# A nanobody on the helical face of a cyanobacterial lipoprotein

An aspartate stands among the small alanine, glycine and serine residues of a helical surface, with a nanobody's phenylalanine resting against it and a lysine pairing with its charge. It belongs to the target, a lipoprotein from Cyanophyceae. Nothing here has been measured: structures and binding outcomes alike are computed predictions.

Target sequence: MKLTLKALWSLPLLLAACGGGTPSVADAEAALCGAIDDFGSSLAAYGQLTADSTVDELQTAREDVVSSYEAMKTAANTVQDARIVGVETAYADLQRTVDGISGRDTLGEAATQVSESLATVQTAREQLYSDLSCP

Starting nanobody: DVQLQESGGGLVQAGGSLRLSCAASGSLSSFFSVGWWRQAPGKEREFVARINKYGKIKLADSVKGRFTISIDSAENTLALQMNRLKPEDTAVYYCFAKSKTAYWGQGTQVTVSS

Predicted structure:
Amino acid sequence: MKLTLKALWSLPLLLAACGGGTPSVADAEAALCGAIDDFGSSLAAYGQLTADSTVDELQTAREDVVSSYEAMKTAANTVQDARIVGVETAYADLQRTVDGISGRDTLGEAATQVSESLATVQTAREQLYSDLSCP
Amino acid sequence: DVQLQESGGGLVQAGGSLRLSCAASGSLSSFFSVGWWRQAPGKEREFVARINKYGKIKLADSVKGRFTISIDSAENTLALQMNRLKPEDTAVYYCFAKSKTAYWGQGTQVTVSS
């Protein structure tokens, strides 16, 4: 009887664990690896847009890049921010490239600038994935 | 707030199969990534499988070749087909869905007997 009462008293601790969201260090590292993968997928989808893409496709791809980047930053804050710096630097350069596109640029000039910056972000992301030994 | 509900867990002999399902109160297509984690008694929760909105699939090395993850868009369910089950696969299996926030199911018990 007393053991069952002590087990019932322990239920509040199990309820905190029963939320299914009690992360360990290993969970946080795996979550970061997943977020880096998702960011890579969103970058690839953004890079596949063409002049024939719809406004909805463009907007969705932009939103996916932003949200996956922010999710990756949040996951990195839980583990170790210093290794994400290369990706952050490349992403800031991509943002500046997109912001700097002039109405005087040809479509070819704009596409080339974005493609180069995008590839730099993907290279930095791949290096981060490798540095973390992500599966 | 999104609710996830796992089903399909149970007891199975080694070498057997189970199919887990996860139903969501919101559209699964609205999430960036959905998948499965598991937790064995006395162990940390570990990644099993995920699929993202672009169809990219990732499986843990320990389940490659035995487990398959899929989304049924018409039924709005996430599935995990588990074949050639081993006693080491015994765990509580959790569905997850992620966008800006991660949502988790309550879990379903899978027990694989020798």

Numbering runs sequentially along each chain and follows no antibody scheme. The aspartate is target Asp38, which forms an acidic patch with target Asp37 and Asp64. The binder meets this surface with its three variable loops, CDR1 to CDR3, and part of its framework. Every swap is made in the binder, and each variant is compared with the reference, the best design up to that point.

## The acidic patch and its surroundings

Phe32Gln with Arg50His probably makes a worse binder, according to the prediction. In the reference, Phe32 of CDR1 lies against target Asp38, Ser42, Asp64 and Ser68, while Arg50 of CDR2 rests on target Gly34 and forms a salt bridge with target Asp37. The variant has no reliable placement on the target. Losing either the ring or the positive charge could be responsible.

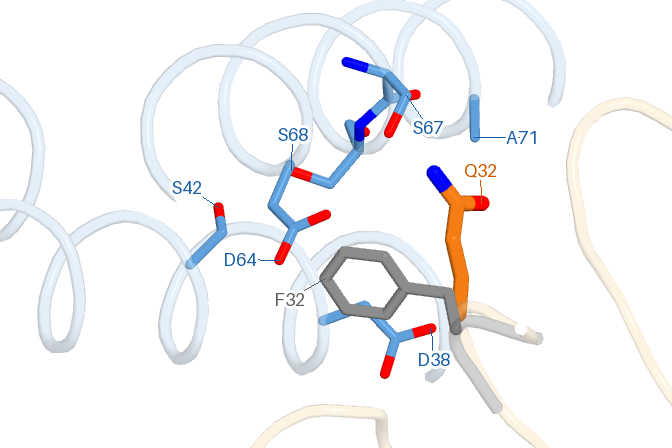
Phe32Gln laid onto the reference pose near target Asp38, Ser42, Asp64 and Ser68, with the old side chain gray, the new one orange and target residues blue. These views use one predicted model apiece and draw its polar contacts as dashes; only those that persist from model to model count as bonds in the text.

What Phe32Tyr does to predicted binding is reduce it. Tyrosine keeps the ring that lies between target Asp38 and Asp64 and adds only a hydroxyl, yet the modelled complex becomes uncertain. The site may have little tolerance for extra length or polarity at the ring's tip.

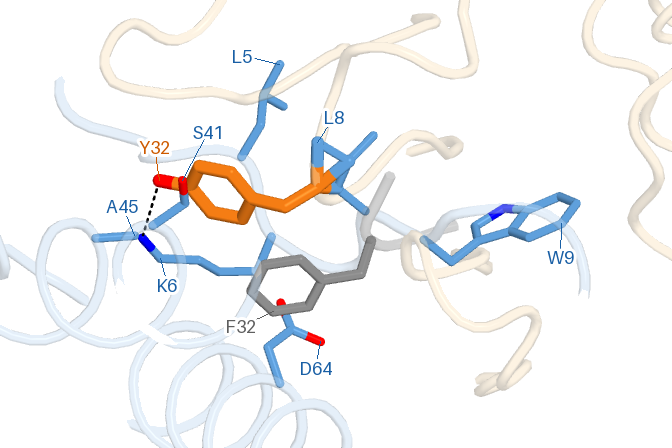
Phe32Tyr, shown with target residues including Trp9, Ser41, Ala45 and Asp64.

Lys100Asn on the binder leaves predicted binding about level with the reference. At this CDR3 position, neither lysine nor asparagine holds a lasting contact with the target, which may be why removing the charge matters so little. The swap is not kept.

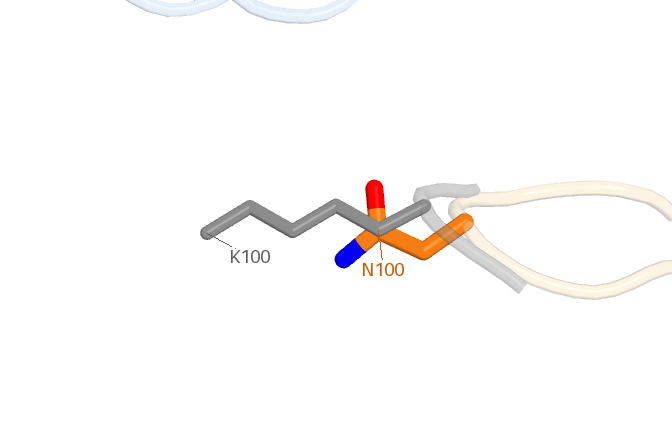
Lys100Asn, with no target residue near enough to be drawn.

The variant combining Phe32His and Tyr54Leu is expected to lose affinity. In the reference, Tyr54 of CDR2 covers target Ser41, Ser42, Ala45 and Asp64 and hydrogen-bonds to that aspartate. A leucine side chain cannot form this bond, and histidine puts a smaller, more polar ring at binder position 32. No dependable pose emerges, and the two effects cannot be separated.

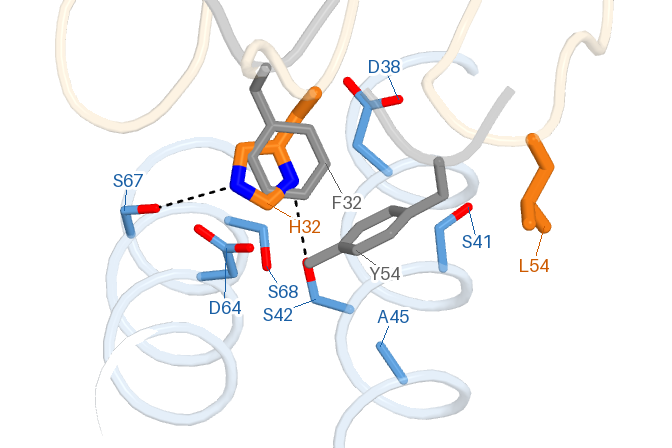
Phe32His and Tyr54Leu, shown with target Asp38, Ser41, Ser42, Ala45 and Asp64.

Relative to the reference, Arg50Asn weakens the modelled association. The binder's arginine reaches across target Gly34 to Asp37, whereas asparagine is short and neutral. The variant's position is too uncertain to assign new contacts, but this single swap suggests that reach, charge or both matter here. The starting design remains the reference.

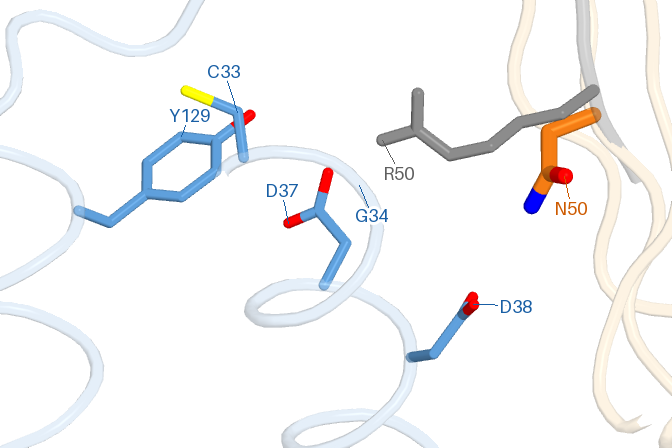
Arg50Asn, shown with target Gly34, Asp37, Asp38 and Tyr129.

Lys98Gln is predicted to make a far better binder. Lys98 of CDR3 forms a salt bridge with target Asp38, while the glutamine only grazes target Ala31, Asp38 and Ala71. The framework adjusts too: binder Trp104 replaces binder Trp37 against target Asp27, and binder Glu44 leaves target Ser24.

These contacts do not readily explain so large a gain. One possibility is that the salt bridge fails to repay the cost of stripping water from the lysine, a cost that is lower for a neutral amide. The variant becomes the reference.

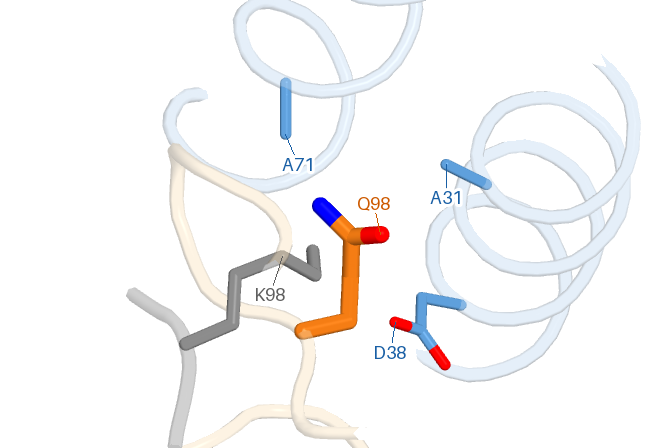
Lys98Gln, shown with target Ala31, Asp38 and Ala71.

## CDR2 and the neighbouring loops

The effect of Tyr54Arg with Ser99Ala is to reduce predicted binding sharply. In the reference, binder Tyr54 lies over target Ser41, Ser42 and Ala45 and bonds to target Asp64, while Ser99 of CDR3 only brushes target Ala71. The variant finds no convincing pose. The tyrosine is the likelier loss because it does more at the interface, although neither swap is isolated.

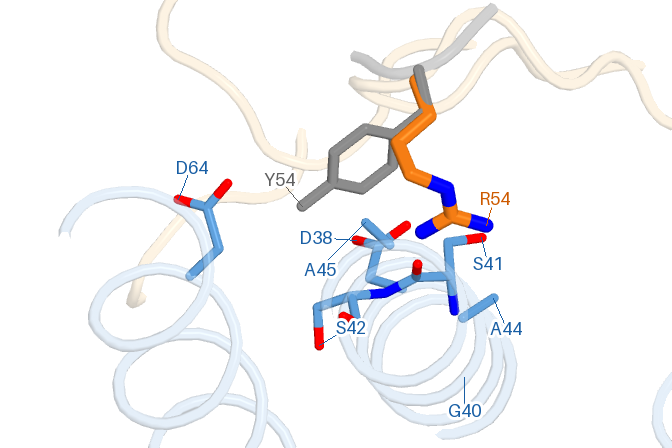
Tyr54Arg laid onto the reference pose near target Ser41, Ser42, Ala45 and Asp64.

Ser33Lys and Tyr54Asp on the binder send predicted binding far below the reference. Ser33 of CDR1 hydrogen-bonds to target Asp38, a short-range contact that a long lysine may be unable to reproduce. Aspartate at binder position 54 removes the ring and would bring a negative charge near target Asp64. Either could explain why the variant cannot be placed reliably.

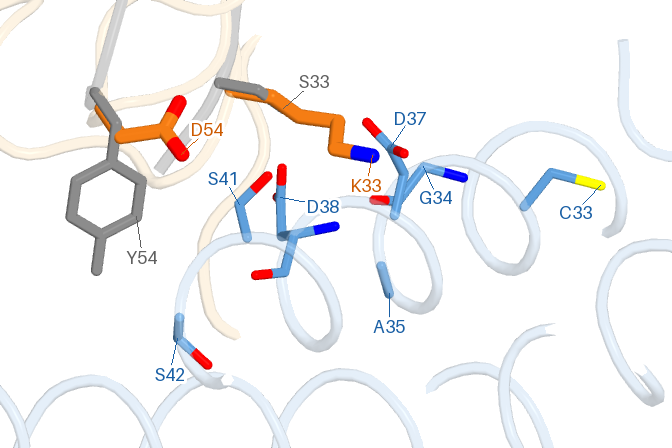
Tyr54Asp and Ser33Lys laid onto the reference pose near target Asp37, Asp38, Ser41 and Ser42.

The variant carrying Lys53Val and Lys58Gly is expected to lose much of its affinity. Both lysines belong to CDR2: Lys53 lies against target Asp64 and pairs with its charge, and Lys58 hydrogen-bonds to the backbone of target Pro135. Neither replacement offers such a polar side chain, and the complex is left poorly defined. Unlike the lysine at binder position 98, at least one of these appears to be useful.

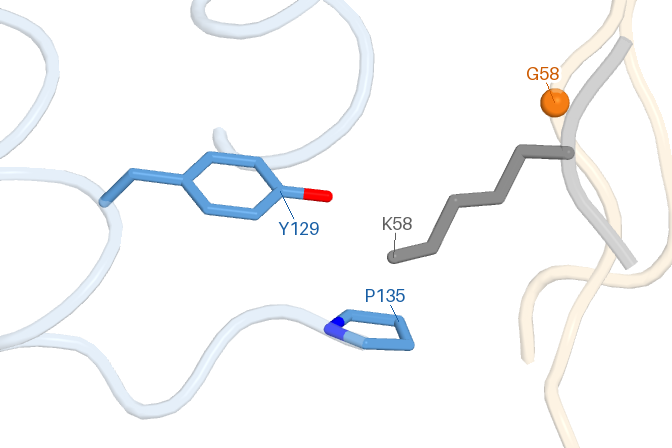
Lys58Gly, shown with target Tyr129 and Pro135.

Relative to the reference, Arg50Phe with Ala102Phe greatly weakens the modelled association. Binder Phe50 still touches target Asp37 but gives up the salt bridge and the contact with target Gly34, and binder Lys58 now pairs with that aspartate. In CDR3, Phe102 settles against target Ala31, which the alanine scarcely reaches. Given the result for Arg50Asn, the missing arginine is the more plausible cause, and it could mask any benefit at binder position 102.

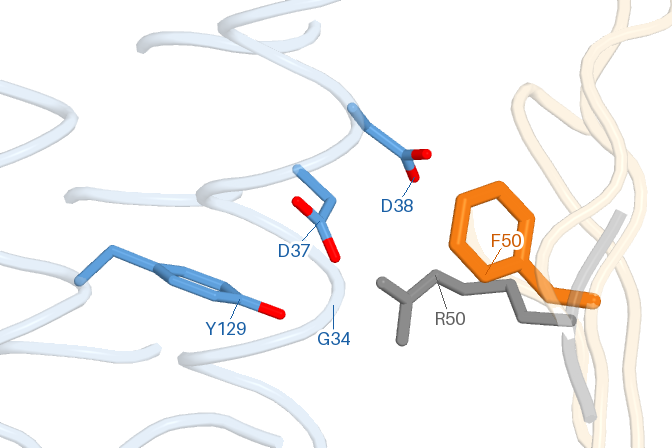
Arg50Phe, shown with target Gly34, Asp37, Asp38 and Tyr129.

## CDR1 and CDR3 along the helices

Phe32Asn with Phe96Val gives what is computed to be a worse binder. Binder Asn32 stays against target Asp38 and Ser68 and hydrogen-bonds to target Ser67, but lacks the ring's contact with target Asp64. In CDR3, Val96 loses the hold that Phe96 has on target Ala31. The binder also shifts, and its Lys100 meets target Glu70. The new contacts apparently do not make up for the loss of the two rings.

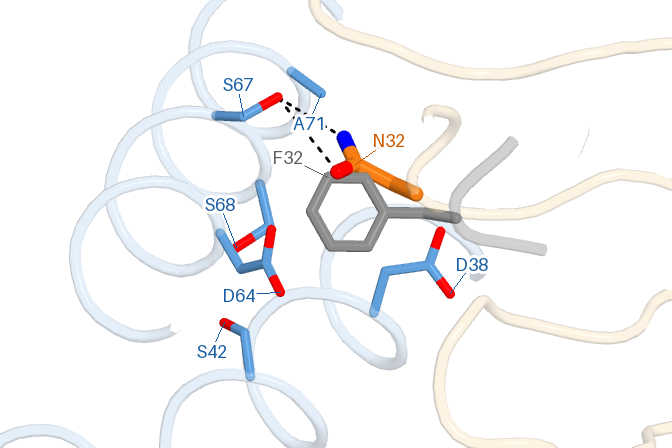
Phe32Asn, shown with target Asp38, Asp64, Ser67 and Ser68.

What Ser99Asn and Lys100Asn together do to predicted binding is improve it. Both remain at the fringe of the interface: binder residue 99 skims target Ala71 before and after, and residue 100 adds target Ser67 to its faint contacts with target Ala71 and Thr74. The clearer change is at binder Gln98, which now hydrogen-bonds to the backbone of target Ala31 and rests on target Gly34. Binder Arg45 meanwhile loses its packing against target Asp27.

The asparagines may act through the shape of the loop, seating their neighbour more closely. Lys100Asn alone is about neutral in the starting design, but that design lacks Gln98, so the credit stays with the pair. Both swaps enter the reference.

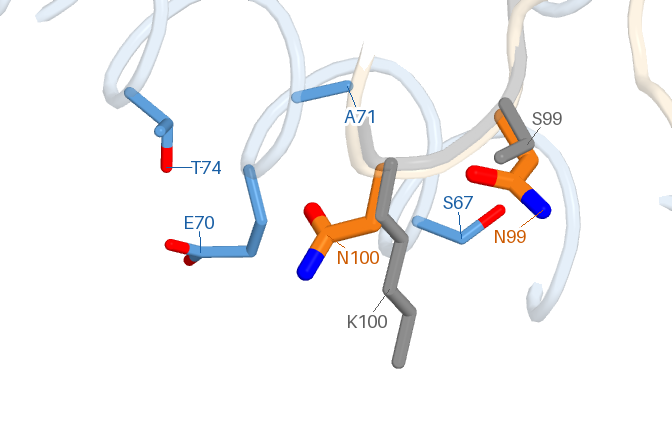
Ser99Asn and Lys100Asn, shown with target Ser67, Glu70, Ala71 and Thr74.

Phe96Leu and Ala102Trp on the binder raise predicted binding above the reference. Where Ala102 hardly meets target Ala31, the tryptophan spreads over target Pro23, Ala28, Ala31, Ala75 and Thr78. These small side chains offer a largely nonpolar surface that should suit a broad indole ring. Binder Phe96 has no persistent contact in this reference, and Leu96 touches target Ala31 only lightly. The contacts point to the tryptophan, though its effect is not isolated, and both swaps are carried forward.

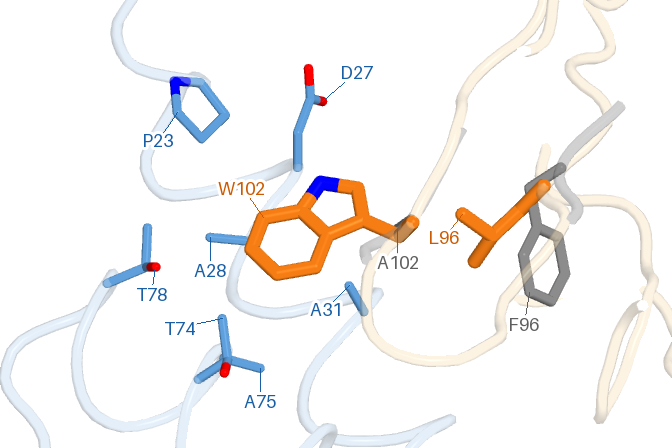
Ala102Trp and Phe96Leu, shown with target Pro23, Ala28, Ala31, Ala75 and Thr78.

The variant with Asn99Phe and Trp102Gln is expected to lose a great deal of affinity. Binder Gln102 hydrogen-bonds to the backbone of target Ala71 but abandons the surface covered by the indole, while binder Phe99 leans on target Ser67. Binder Gln98 also changes partners, trading its bond to target Ala31 and contact with Gly34 for a bond to target Asp38 and contact with Ala35. Both the uncovered surface and the displaced glutamine may contribute.

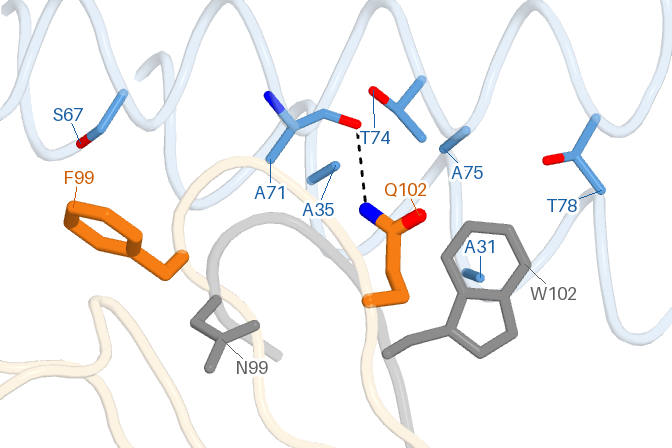
Trp102Gln and Asn99Phe, shown with target Ala31, Ser67, Ala71, Ala75 and Thr78.

## Around target Asp64

Relative to the present reference, Phe32Tyr weakens the predicted association, as it does in the starting design. Here the contacts can be read: the tyrosine keeps target Asp38 and Ser68 and hydrogen-bonds to target Ser67, but leaves target Ser42 and Asp64. Packing is also lost between binder Lys53 and target Asp64, and between binder Trp102 and target Pro23. Accommodating the hydroxyl seems to cost more than its bond returns.

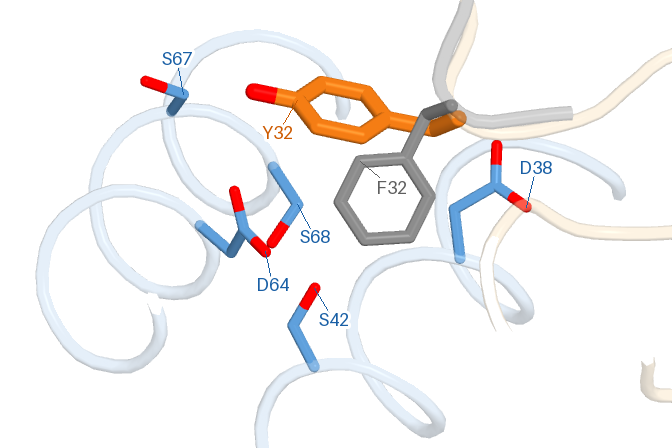
Phe32Tyr, shown with target Asp38, Ser42, Asp64, Ser67 and Ser68.

Tyr54Met with Gln98Asn is predicted to make a far worse binder. Methionine lacks both the flat ring that covers target Ser41, Ser42 and Ala45 and the hydroxyl that bonds to target Asp64. Asparagine keeps the amide of binder Gln98 but is one carbon shorter, perhaps too short to reach the backbone of target Ala31. With no trustworthy pose for the variant, both explanations remain tentative, and the reference stands.

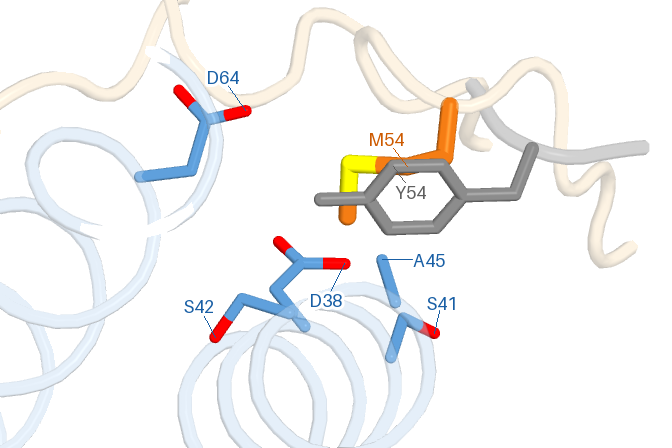
Tyr54Met, shown with target Ser41, Ser42, Ala45 and Asp64.

## The whole interface

The best design overall carries Phe96Leu, Lys98Gln, Ser99Asn, Lys100Asn and Ala102Trp, all in CDR3. Its interface is modelled with confidence, and it is predicted to bind far better than the starting nanobody.

Final nanobody: DVQLQESGGGLVQAGGSLRLSCAASGSLSSFFSVGWWRQAPGKEREFVARINKYGKIKLADSVKGRFTISIDSAENTLALQMNRLKPEDTAVYYCLAQNNTWYWGQGTQVTVSS

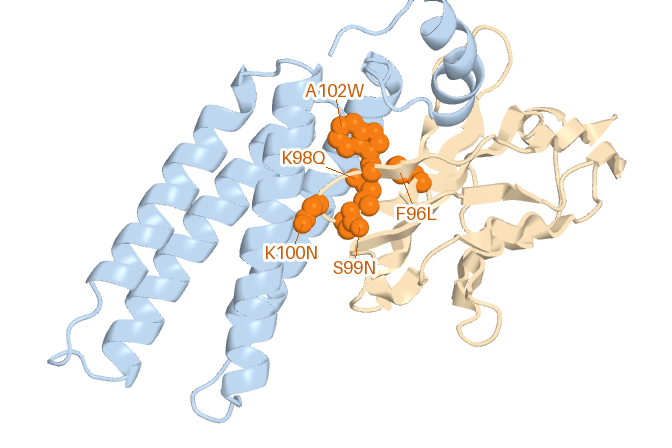
The final complex, with the target pale blue, the binder pale orange and the side chains that differ from the start as orange spheres.

At the acidic patch, the predictions favor keeping the binder's original side chains. Arg50 pairs with target Asp37 and Asp38, Lys53 pairs with target Asp64, and Ser33 and Asn52 hydrogen-bond to target Asp38 and Ser41, respectively. Binder position 32 fares best with a plain phenyl ring and position 54 with tyrosine, although the latter is only ever changed alongside another residue. Farther out, binder Lys58 bonds to target Tyr129 and Pro135, and framework Trp37, Arg45, Phe47 and Trp104 between them meet target Asp27, Ala30 and Pro135.

In CDR3, the predictions favor a neutral glutamine at 98 that reaches the target backbone, asparagines at 99 and 100, and leucine at 96 together with a tryptophan at 102 spread over the alanine-rich surface. They disfavor polar replacements for binder Phe32, loss of the Tyr54 ring, removal of Arg50 or of Lys53 and Lys58 together, and lysine at binder position 98, even though it can form a salt bridge there.